Scientist: The target is a HigA family addiction module antidote protein from Rhodospirillales.

Target sequence: MARMGRRMHPGRVLREEYMEPMRLDATGLAQALGVPPSQIAPVIEDQGPMTSDLALRLARCFRTSPQFWLGLQTAYDLATTQARFGAEIEARVQPLAA

Starting nanobody: QVQLVESGGGSVQAGGSLRLSCVASGDTGDIYSVGWFRQAPGKEREGVAALWVIDGSTYYADSVKGRFTVSLDNAKNTVYLQMNSLKPEDTALYYCAAGQLLRGRRDIFASMSYWGQGTQVTVSA

The predicted pose of the binder on its target:
């Protein structure tokens, strides 16, 4: 439970660290990324996954790595799934013998 | 909510090496940057080395590049600073630092909001 960097959905990072400081709304971001607003809205609203296509577009737009955006999603999903289903998974799935 | 405890400081002759450790405890899930600062007597605290947790990108002060290496063992909540080829100018109180905000990666050293108590490094000629 002592792992860093696991609680923020990429949508929160996108809103709070990029969009808000630049006064950029969802329509403006979609235009900058060259995509329809429907493709980015799920991520902005913490509902959908960060796709590889979106990660590449955001990386270019904001001068990050694409791994930054995908890593945020992966860390968030692992932590959420562990909290909700971890005990059940450990009970039902056993390591295979060699 | 987050506690940082440094260790590994001490005295060493110029040219020597030291490895600093910093253990983070408490509610660390919102920590996205970690690093090291130092403060010599009569000087302002300065950033030395830092990394972004998510992608491992590292940043160093020019005065330590090639000599110091920052790293993170995220499974153990432990930040390290490997200091090689130490010089008397490296003598300072070294602080572990951690930040919760992702500031668009413009200045990682400005992202820090939690601080340890410091560990002394003394390098004699």
């Amino acid at each position: 439970m002592a792992r860093m960097g696991r609680r923020m959905h990429p949508g929160r990072v996108l809103r709070e660290e990029y969009m808000e400081p630049m006064r950029l709304d969802a329509t403006g971001l979609a235009q900058a990324l060259g995509v329809p607003p429907s493709q980015i809205a799920p991520v902005i609203e913490d509902q959908g996954p960060m796709t590889s296509d979106l990660a590449l577009r955001l990386a270019r737009c904001f001068r990050t790595s694409p791994q930054f955006w995908l890593g945020l999603q992966t860390a968030y999903d692992l932590a959420t799934t562990q909290a909700r289903f971890g005990a059940e998974i450990e009970a039902r799935v056993q390591p295979l013998a060699a | 909510q987050v506690q940082l405890v440094e260790s590994g400081g001490g005295s060493v002759q110029a040219g020597g090496s030291l490895r600093l450790s910093c253990v983070a405890s408490g509610d660390t899930g919102d920590i996205y940057s970690v690093g090291w600062f130092r403060q010599a007597p009569g000087k302002e605290r300065e950033g030395v080395a830092a990394l972004w947790v998510i992608d491992g990108s590292t940043y160093y002060a020019d005065s330590v590049k090639g000599r110091f290496t920052v790293s993170l063992d995220n499974a153990k909540n432990t930040v390290y600073l490997q200091m090689n080829s130490l010089k008397p100018e490296d003598t300072a109180l070294y602080y572990c630092a951690a930040g919760q905000l992702l500031r668009g990666r413009r200045d990682i050293f400005a992202s820090m909001s939690y601080w340890g108590q410091g560990t002394q490094v003394t390098v004699s000629a």

Colleague: All structures and outcomes here are computed predictions, not measurements, and real binding may differ.

Scientist: Numbering each chain sequentially, round 1 gives the binder Thr28Gln/Val53Arg/Leu102His. How does it fare?

Colleague: It ranks far worse, so the starting design remains the incumbent. There, Thr28 in CDR1 grazes the target's N-terminal tail, Val53 in CDR2 rests against target Met4, and Leu102 in CDR3 meets target Met8. The variant cannot be placed reliably on the target. Polar groups may suit those greasy methionines poorly, but no single mutation can be blamed.

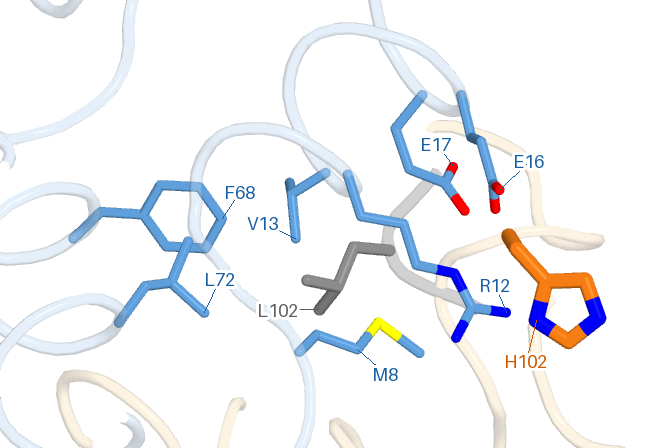
Leu102His is overlaid on the earlier pose, with the old side chain gray, the new one orange, and target residues including Met8, Glu17 and Phe68 blue. In every panel, a dashed line is a polar contact in that particular model; only those that persist from model to model count as bonds in the text.

Scientist: What about Leu102Gly alone, in round 2?

Colleague: That ranks worse than the incumbent. Besides touching target Met8, the leucine hydrogen bonds through its backbone to target Glu17, and with glycine the binding mode becomes uncertain. Glycine could still make that bond, so lost side chain contact or a floppier CDR3 seems the likelier cause.

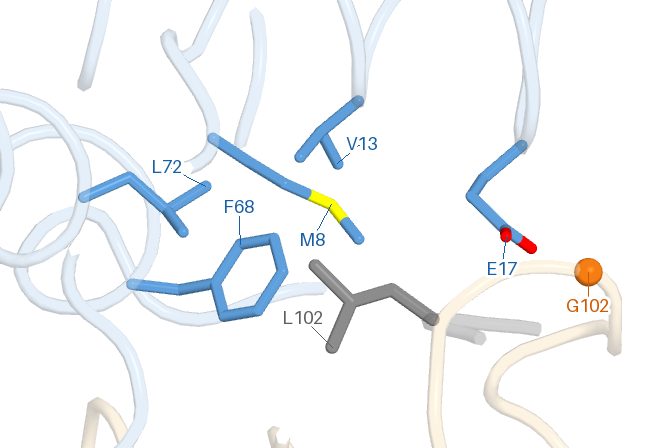
Leu102Gly is overlaid on the earlier pose near target Met8, Val13, Glu17 and Phe68.

Scientist: Round 3 moves next door, to Leu101Glu.

Colleague: It is predicted to bind worse. Binder Leu101 lies against target Glu17, and the variant yields no dependable complex. The mutation would bring two negative charges together, so repulsion is a reasonable inference.

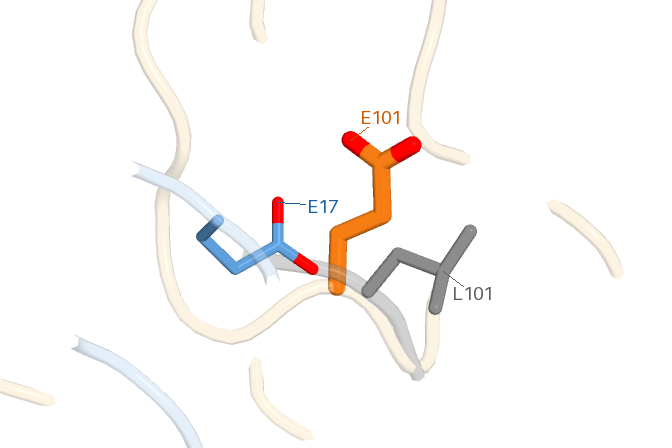
Leu101Glu is superimposed on the earlier pose beside target Glu17.

Scientist: How does CDR1 take Gly29Ser/Asp30Val/Tyr32Lys in round 4?

Colleague: The design ranks far worse. In the incumbent, Gly29 makes backbone hydrogen bonds with target Gly5, Arg6 and Arg7, and Asp30 forms a salt bridge with that Arg7. Binder Tyr32 nestles against target Gly5, Met8 and Leu72 while hydrogen bonding to the tail's backbone. The variant's placement is unresolved, plausibly because it gives up both the acid and the aromatic ring.

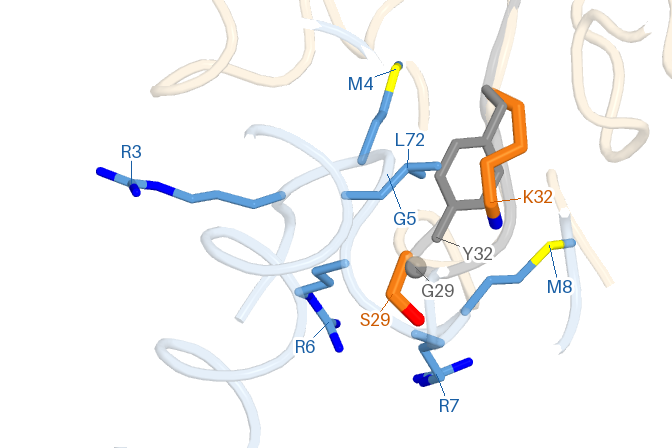
Tyr32Lys and Gly29Ser are laid onto the earlier pose near target Gly5, Arg6, Arg7 and Met8.

Scientist: And Asp27Tyr/Thr28Trp/Asp30Tyr, in the same loop, for round 5?

Colleague: This also ranks far worse. Both binder aspartates form salt bridges with target Arg7, while Thr28 only skims the tail. With aromatics in their place, no convincing arrangement emerges. The rings cannot supply the lost negative charge, and their bulk may crowd the loop.

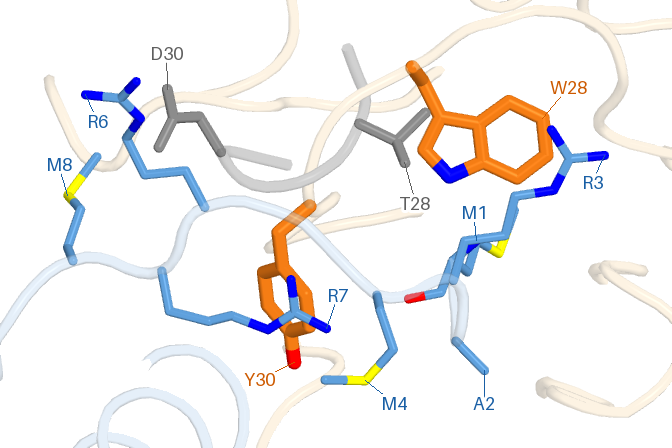
Thr28Trp and Asp30Tyr appear with target tail residues including Ala2, Arg3 and Arg7.

Scientist: Round 6 changes each CDR, with Gly29Glu/Ser57Arg/Gly104His.

Colleague: It ranks better and becomes the incumbent. Binder Glu29 keeps the backbone bonds, touches target Ala2 and adds salt bridges to target Arg6 and Arg7. Where Gly104 hardly reaches target Glu17, His104 settles against target Thr64 and Phe68. Position 57 makes no lasting contact before or after. Elsewhere, binder Arg105 meets target Tyr18, while Asp27 loses its salt bridge and Tyr32 and Leu102 each give up a hydrogen bond. Charge pairing at 29 and added surface at 104 could both help, but their effects are not separated.

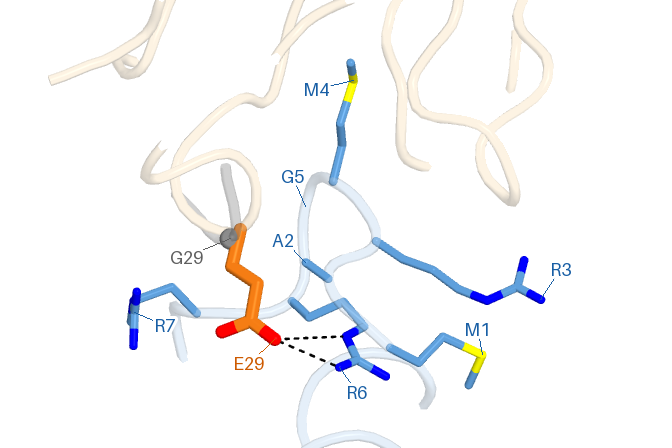
Gly29Glu is shown along the target tail, including Ala2, Arg6 and Arg7.

Scientist: From there, what does Thr28Lys/Ile31Ser/Tyr32Gly do in round 7?

Colleague: Predicted binding is far worse. The incumbent's Thr28 hydrogen bonds to the backbone of target Ala2, Ile31 presses on target Met4, and Tyr32 covers target Met8 and Leu72. The variant has no trustworthy placement. Serine and glycine probably strip away too much hydrophobic surface, and lysine may be unwelcome beside an arginine-rich tail.

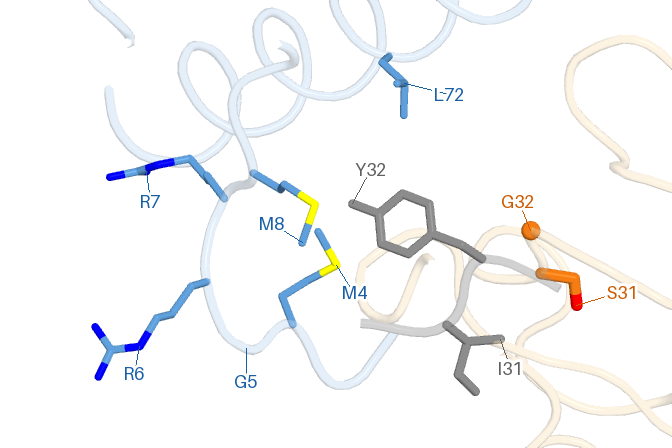
Tyr32Gly and Ile31Ser are shown with target Met4, Gly5, Met8 and Leu72.

Scientist: Round 8 is a single CDR1 mutation, Val34Asp.

Colleague: It ranks far worse than the incumbent. Binder Val34 is among the hydrophobic residues around target Met4. Aspartate instead forms a salt bridge with target Arg3, and the binder shifts. Its Glu29 loses backbone bonds to target Arg6 and Arg7 and bonds to Met4, while its Asp30 pairs with target Arg6. New salt bridges apparently cannot repay the cost of putting a charge in the methionine's pocket.

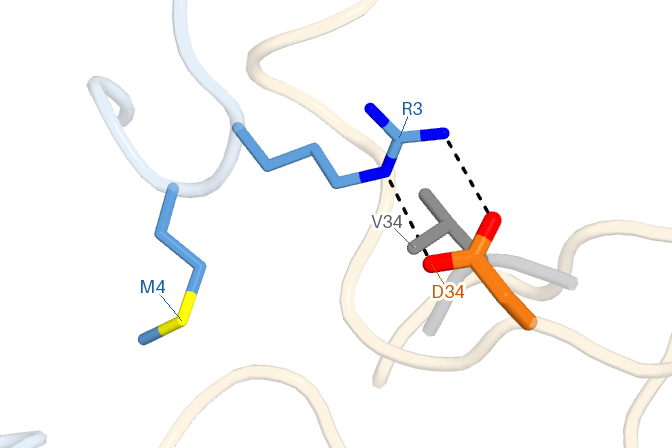
Val34Asp is shown beside target Arg3 and Met4.

Scientist: Where does round 9, Thr28Val/Glu29Thr/Leu101Ile, land?

Colleague: It ranks worse. Binder Val28 trades the hydrogen bond to target Ala2 for packing along Ala2, Arg3 and Met4. Binder Thr29 hydrogen bonds to target Arg7 but cannot form glutamate's salt bridges, and Ile101 loses leucine's faint touch on target Glu17. The missing charge is a plausible cause, though the mutations are not tested apart.

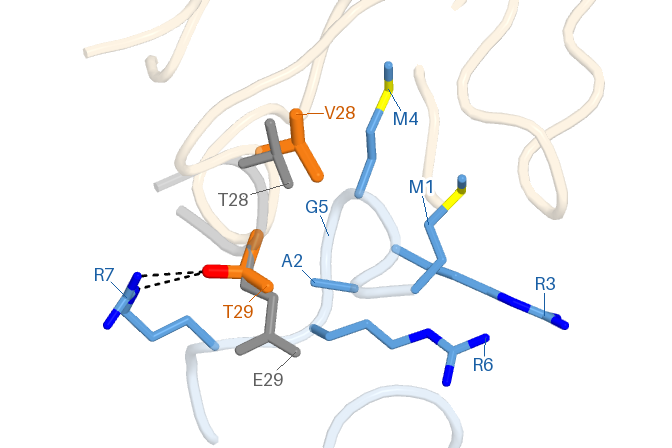
Glu29Thr and Thr28Val appear along the target tail from Met1 to Arg7.

Scientist: Round 10 combines Thr28Val/Ile31Val/Leu102Ala. What happens?

Colleague: This design is predicted to bind better, and all three mutations carry forward. Binder Val28 leans on target Ala2 and Arg3 in place of threonine's hydrogen bond. Val31 preserves isoleucine's contact with target Met4 and its backbone bond to Gly5. The outgoing Leu102 touches target Met8, Val13, Glu17, Phe68 and Leu72, whereas alanine keeps Val13 and Phe68 and regains the backbone bond to Glu17. A methyl group may let CDR3 sit closer while providing packing and stiffness that glycine lacks, but the gain belongs to the set.

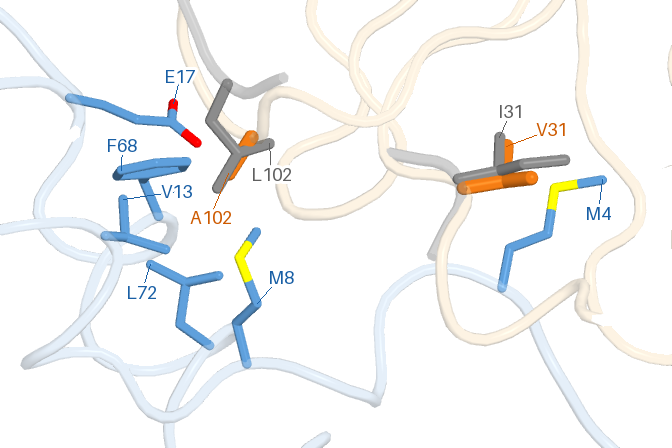
Leu102Ala and Ile31Val are shown with target Met4, Val13, Glu17 and Phe68.

Scientist: What comes of Tyr32Phe/Asp55Ala/Arg105Gly in round 11?

Colleague: It ranks far worse. In the incumbent, Tyr32 hydrogen bonds to the backbone of target Arg7 and Met8, Asp55 in CDR2 bonds to target Ser65 and touches Phe68, and Arg105 in CDR3 lies on target Met22. The variant's position is uncertain. Phenylalanine keeps the ring without the hydroxyl, so lost hydrogen bonding at 32 or 55 may matter, as may a looser CDR3.

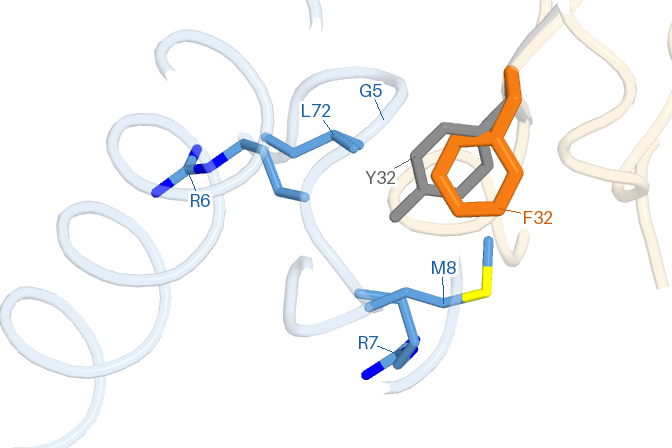
Tyr32Phe is overlaid on the earlier pose near target Arg7, Met8 and Leu72.

Scientist: And Val31Asn/Leu101Asn/Arg105Leu, in round 12?

Colleague: That one is predicted to bind far worse. The replaced binder residues lie against target Met4, Glu17 and Met22, respectively, and no reliable complex shows what their replacements do. A polar amide beside Met4 is a suspect, echoing the serine tried at 31, although both come with other mutations.

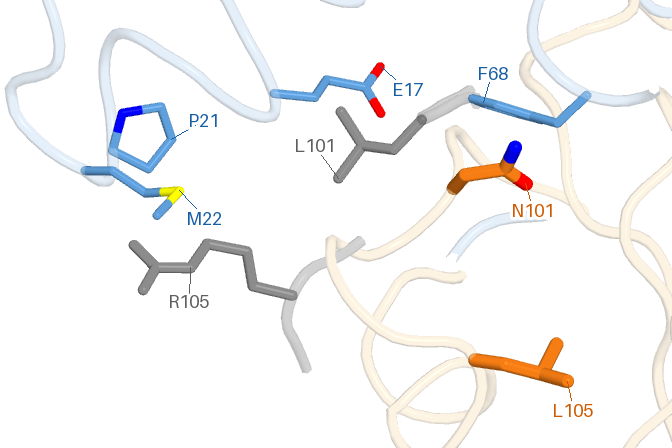
Arg105Leu and Leu101Asn are laid onto the earlier pose near target Glu17, Pro21 and Met22.

Scientist: Round 13 tries Leu101Glu on the present incumbent.

Colleague: Again it ranks worse. This time the binder can be placed, and its glutamate only grazes target Glu17, where leucine makes firm contact. The same result in two backgrounds strengthens the inference that an acid is unsuitable here.

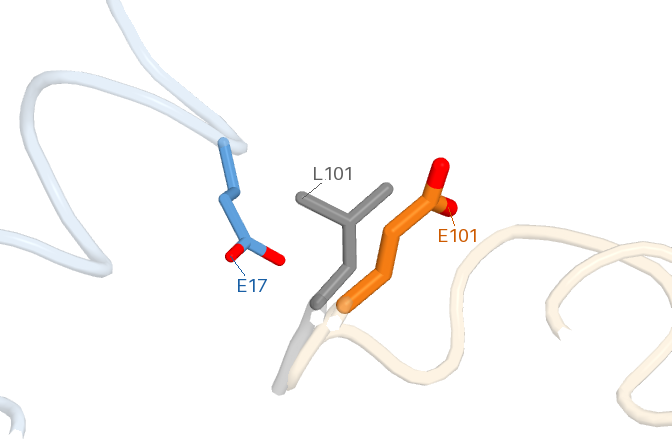
Leu101Glu is shown next to target Glu17.

Scientist: How about Val28Thr/Glu29Gly/Asp107Pro for round 14?

Colleague: It ranks worse, and the incumbent stays. Returning to threonine loosens the contact with target Ala2 and Arg3. Binder Gly29 retains backbone bonds to target Arg6 and Arg7, but loses the bond to Gly5 and the salt bridge to Arg7. Position 107 in CDR3 has no steady contact either way, though proline could alter the loop. As in round 9, the result is consistent with glutamate being useful at 29.

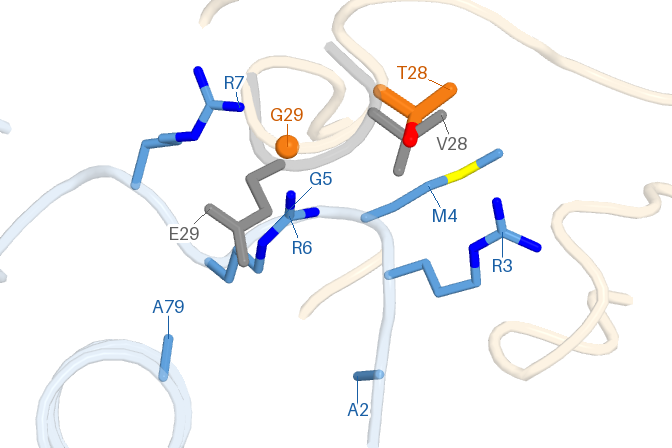
Glu29Gly and Val28Thr appear beside the target tail from Ala2 to Arg7.

Scientist: Round 15 makes one change in CDR2, Val53Leu.

Colleague: The variant ranks far worse. Binder Val53 sits against target Met4, and with leucine the prediction no longer settles on a complex. Leucine is hydrophobic too, but longer and differently branched, which suggests that this pocket demands a particular shape as well as greasiness. That would also fit the result with arginine in round 1.

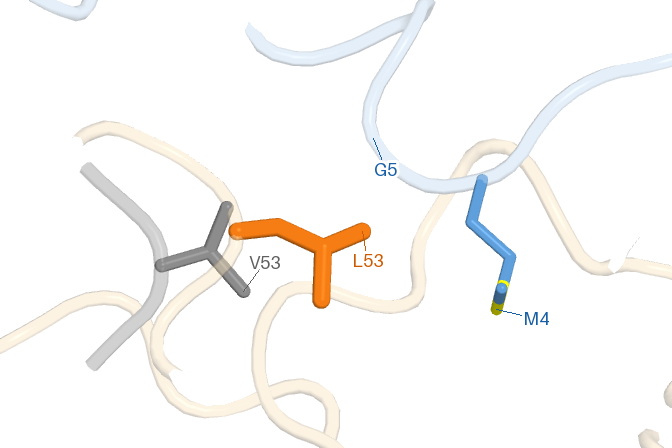
Val53Leu is shown with target Met4 and Gly5.

Scientist: What does round 16 give, with Val34Leu/Ile54Phe/Arg105Lys?

Colleague: A design predicted to bind far worse. The incumbent's Val34 touches target Met4, Ile54 fits among target Gly5, Phe68, Gly71 and Leu72, and Arg105 meets target Met22. Each mutation keeps its chemical class, yet the variant cannot be positioned with confidence. Larger side chains at 34 and 54 may overfill snug spaces.

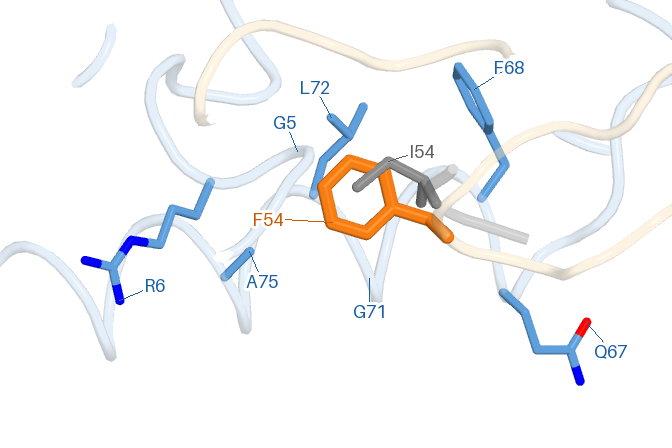
Ile54Phe is shown among target Gly5, Phe68, Gly71 and Leu72.

Scientist: Round 17 brings Ile54Val/Asp55Arg/Leu101Asp.

Colleague: It ranks far worse. With no clear binding mode, the explanation rests on the incumbent's contacts. Valine would offer less surface to target Phe68 and Leu72, arginine would replace the short acid that bonds to target Ser65, and aspartate would put negative charge beside target Glu17. Any of these could contribute.

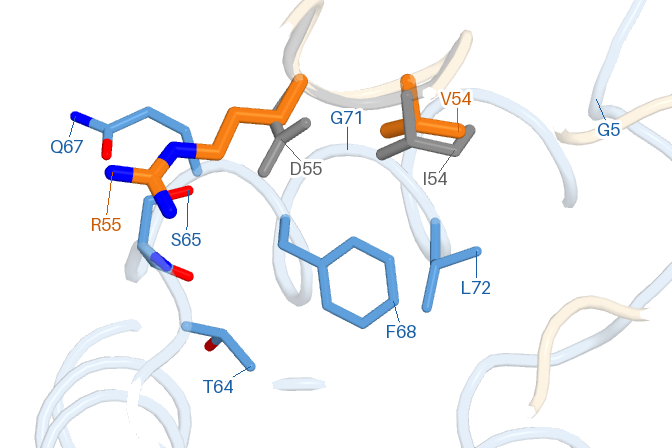
Ile54Val and Asp55Arg are superimposed on the earlier pose near target Ser65, Phe68 and Leu72.

Scientist: And Trp52Asn, in CDR2, for round 18?

Colleague: It ranks better and takes over as the incumbent. Binder Trp52 has no persistent contact with the target, and the smaller, polar asparagine only brushes target Phe68. The contacts do not explain the gain.

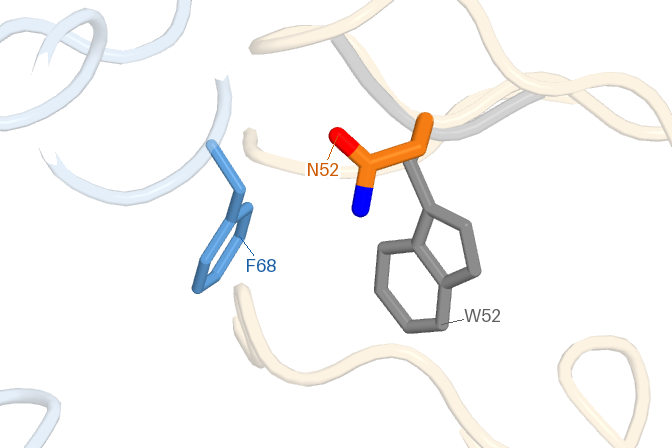
Trp52Asn is shown near target Phe68.

Scientist: Which design is best overall?

Colleague: That one, carrying Thr28Val/Gly29Glu/Ile31Val/Trp52Asn/Ser57Arg/Leu102Ala/Gly104His. It ranks far better than the start, and its interface is predicted with confidence.

Final sequence: QVQLVESGGGSVQAGGSLRLSCVASGDVEDVYSVGWFRQAPGKEREGVAALNVIDGRTYYADSVKGRFTVSLDNAKNTVYLQMNSLKPEDTALYYCAAGQLARHRRDIFASMSYWGQGTQVTVSA

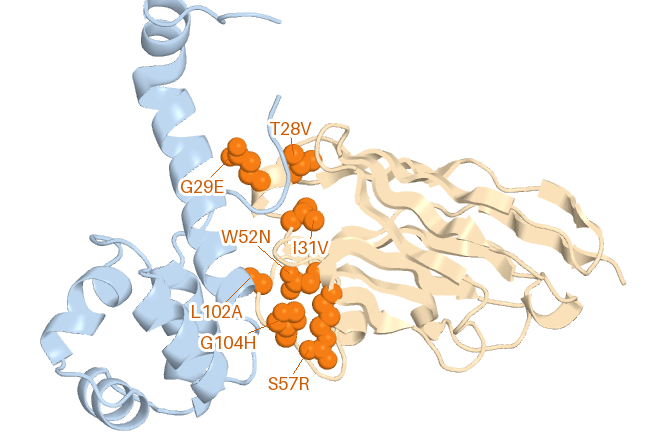
The whole final complex has the target in pale blue and the binder in pale orange, with side chains that differ from the start as orange spheres.

Scientist: So what does this target want from a binder?

Colleague: The predictions favor a close-fitting hydrophobic pocket for target Met4, built from binder Val31, Val34, Val53 and framework Leu72, with framework Asn74 and Asn77 bonding to the tail's backbone. Along that tail, they favor backbone pairing through binder positions 29 and 31, acids at 29 and 30 facing target Arg7, and tyrosine at 32 for both packing and hydrogen bonding.

Around target Phe68, the favored binder has Ile54, a small Ala102 and His104, with Asp55 reaching target Ser65. Target Glu17 is met by an uncharged Leu101 and the backbone of binder residues 102 and 103. Asparagine is preferred to tryptophan at 52, for unclear reasons.

Preferences drawn from combined mutations are less certain, including those for keeping the CDR1 acids and tyrosine. The clearest predicted liabilities come from single mutations in the binder: an acid at 34 or a longer side chain at 53 in the methionine pocket, an acid at 101, and glycine at 102.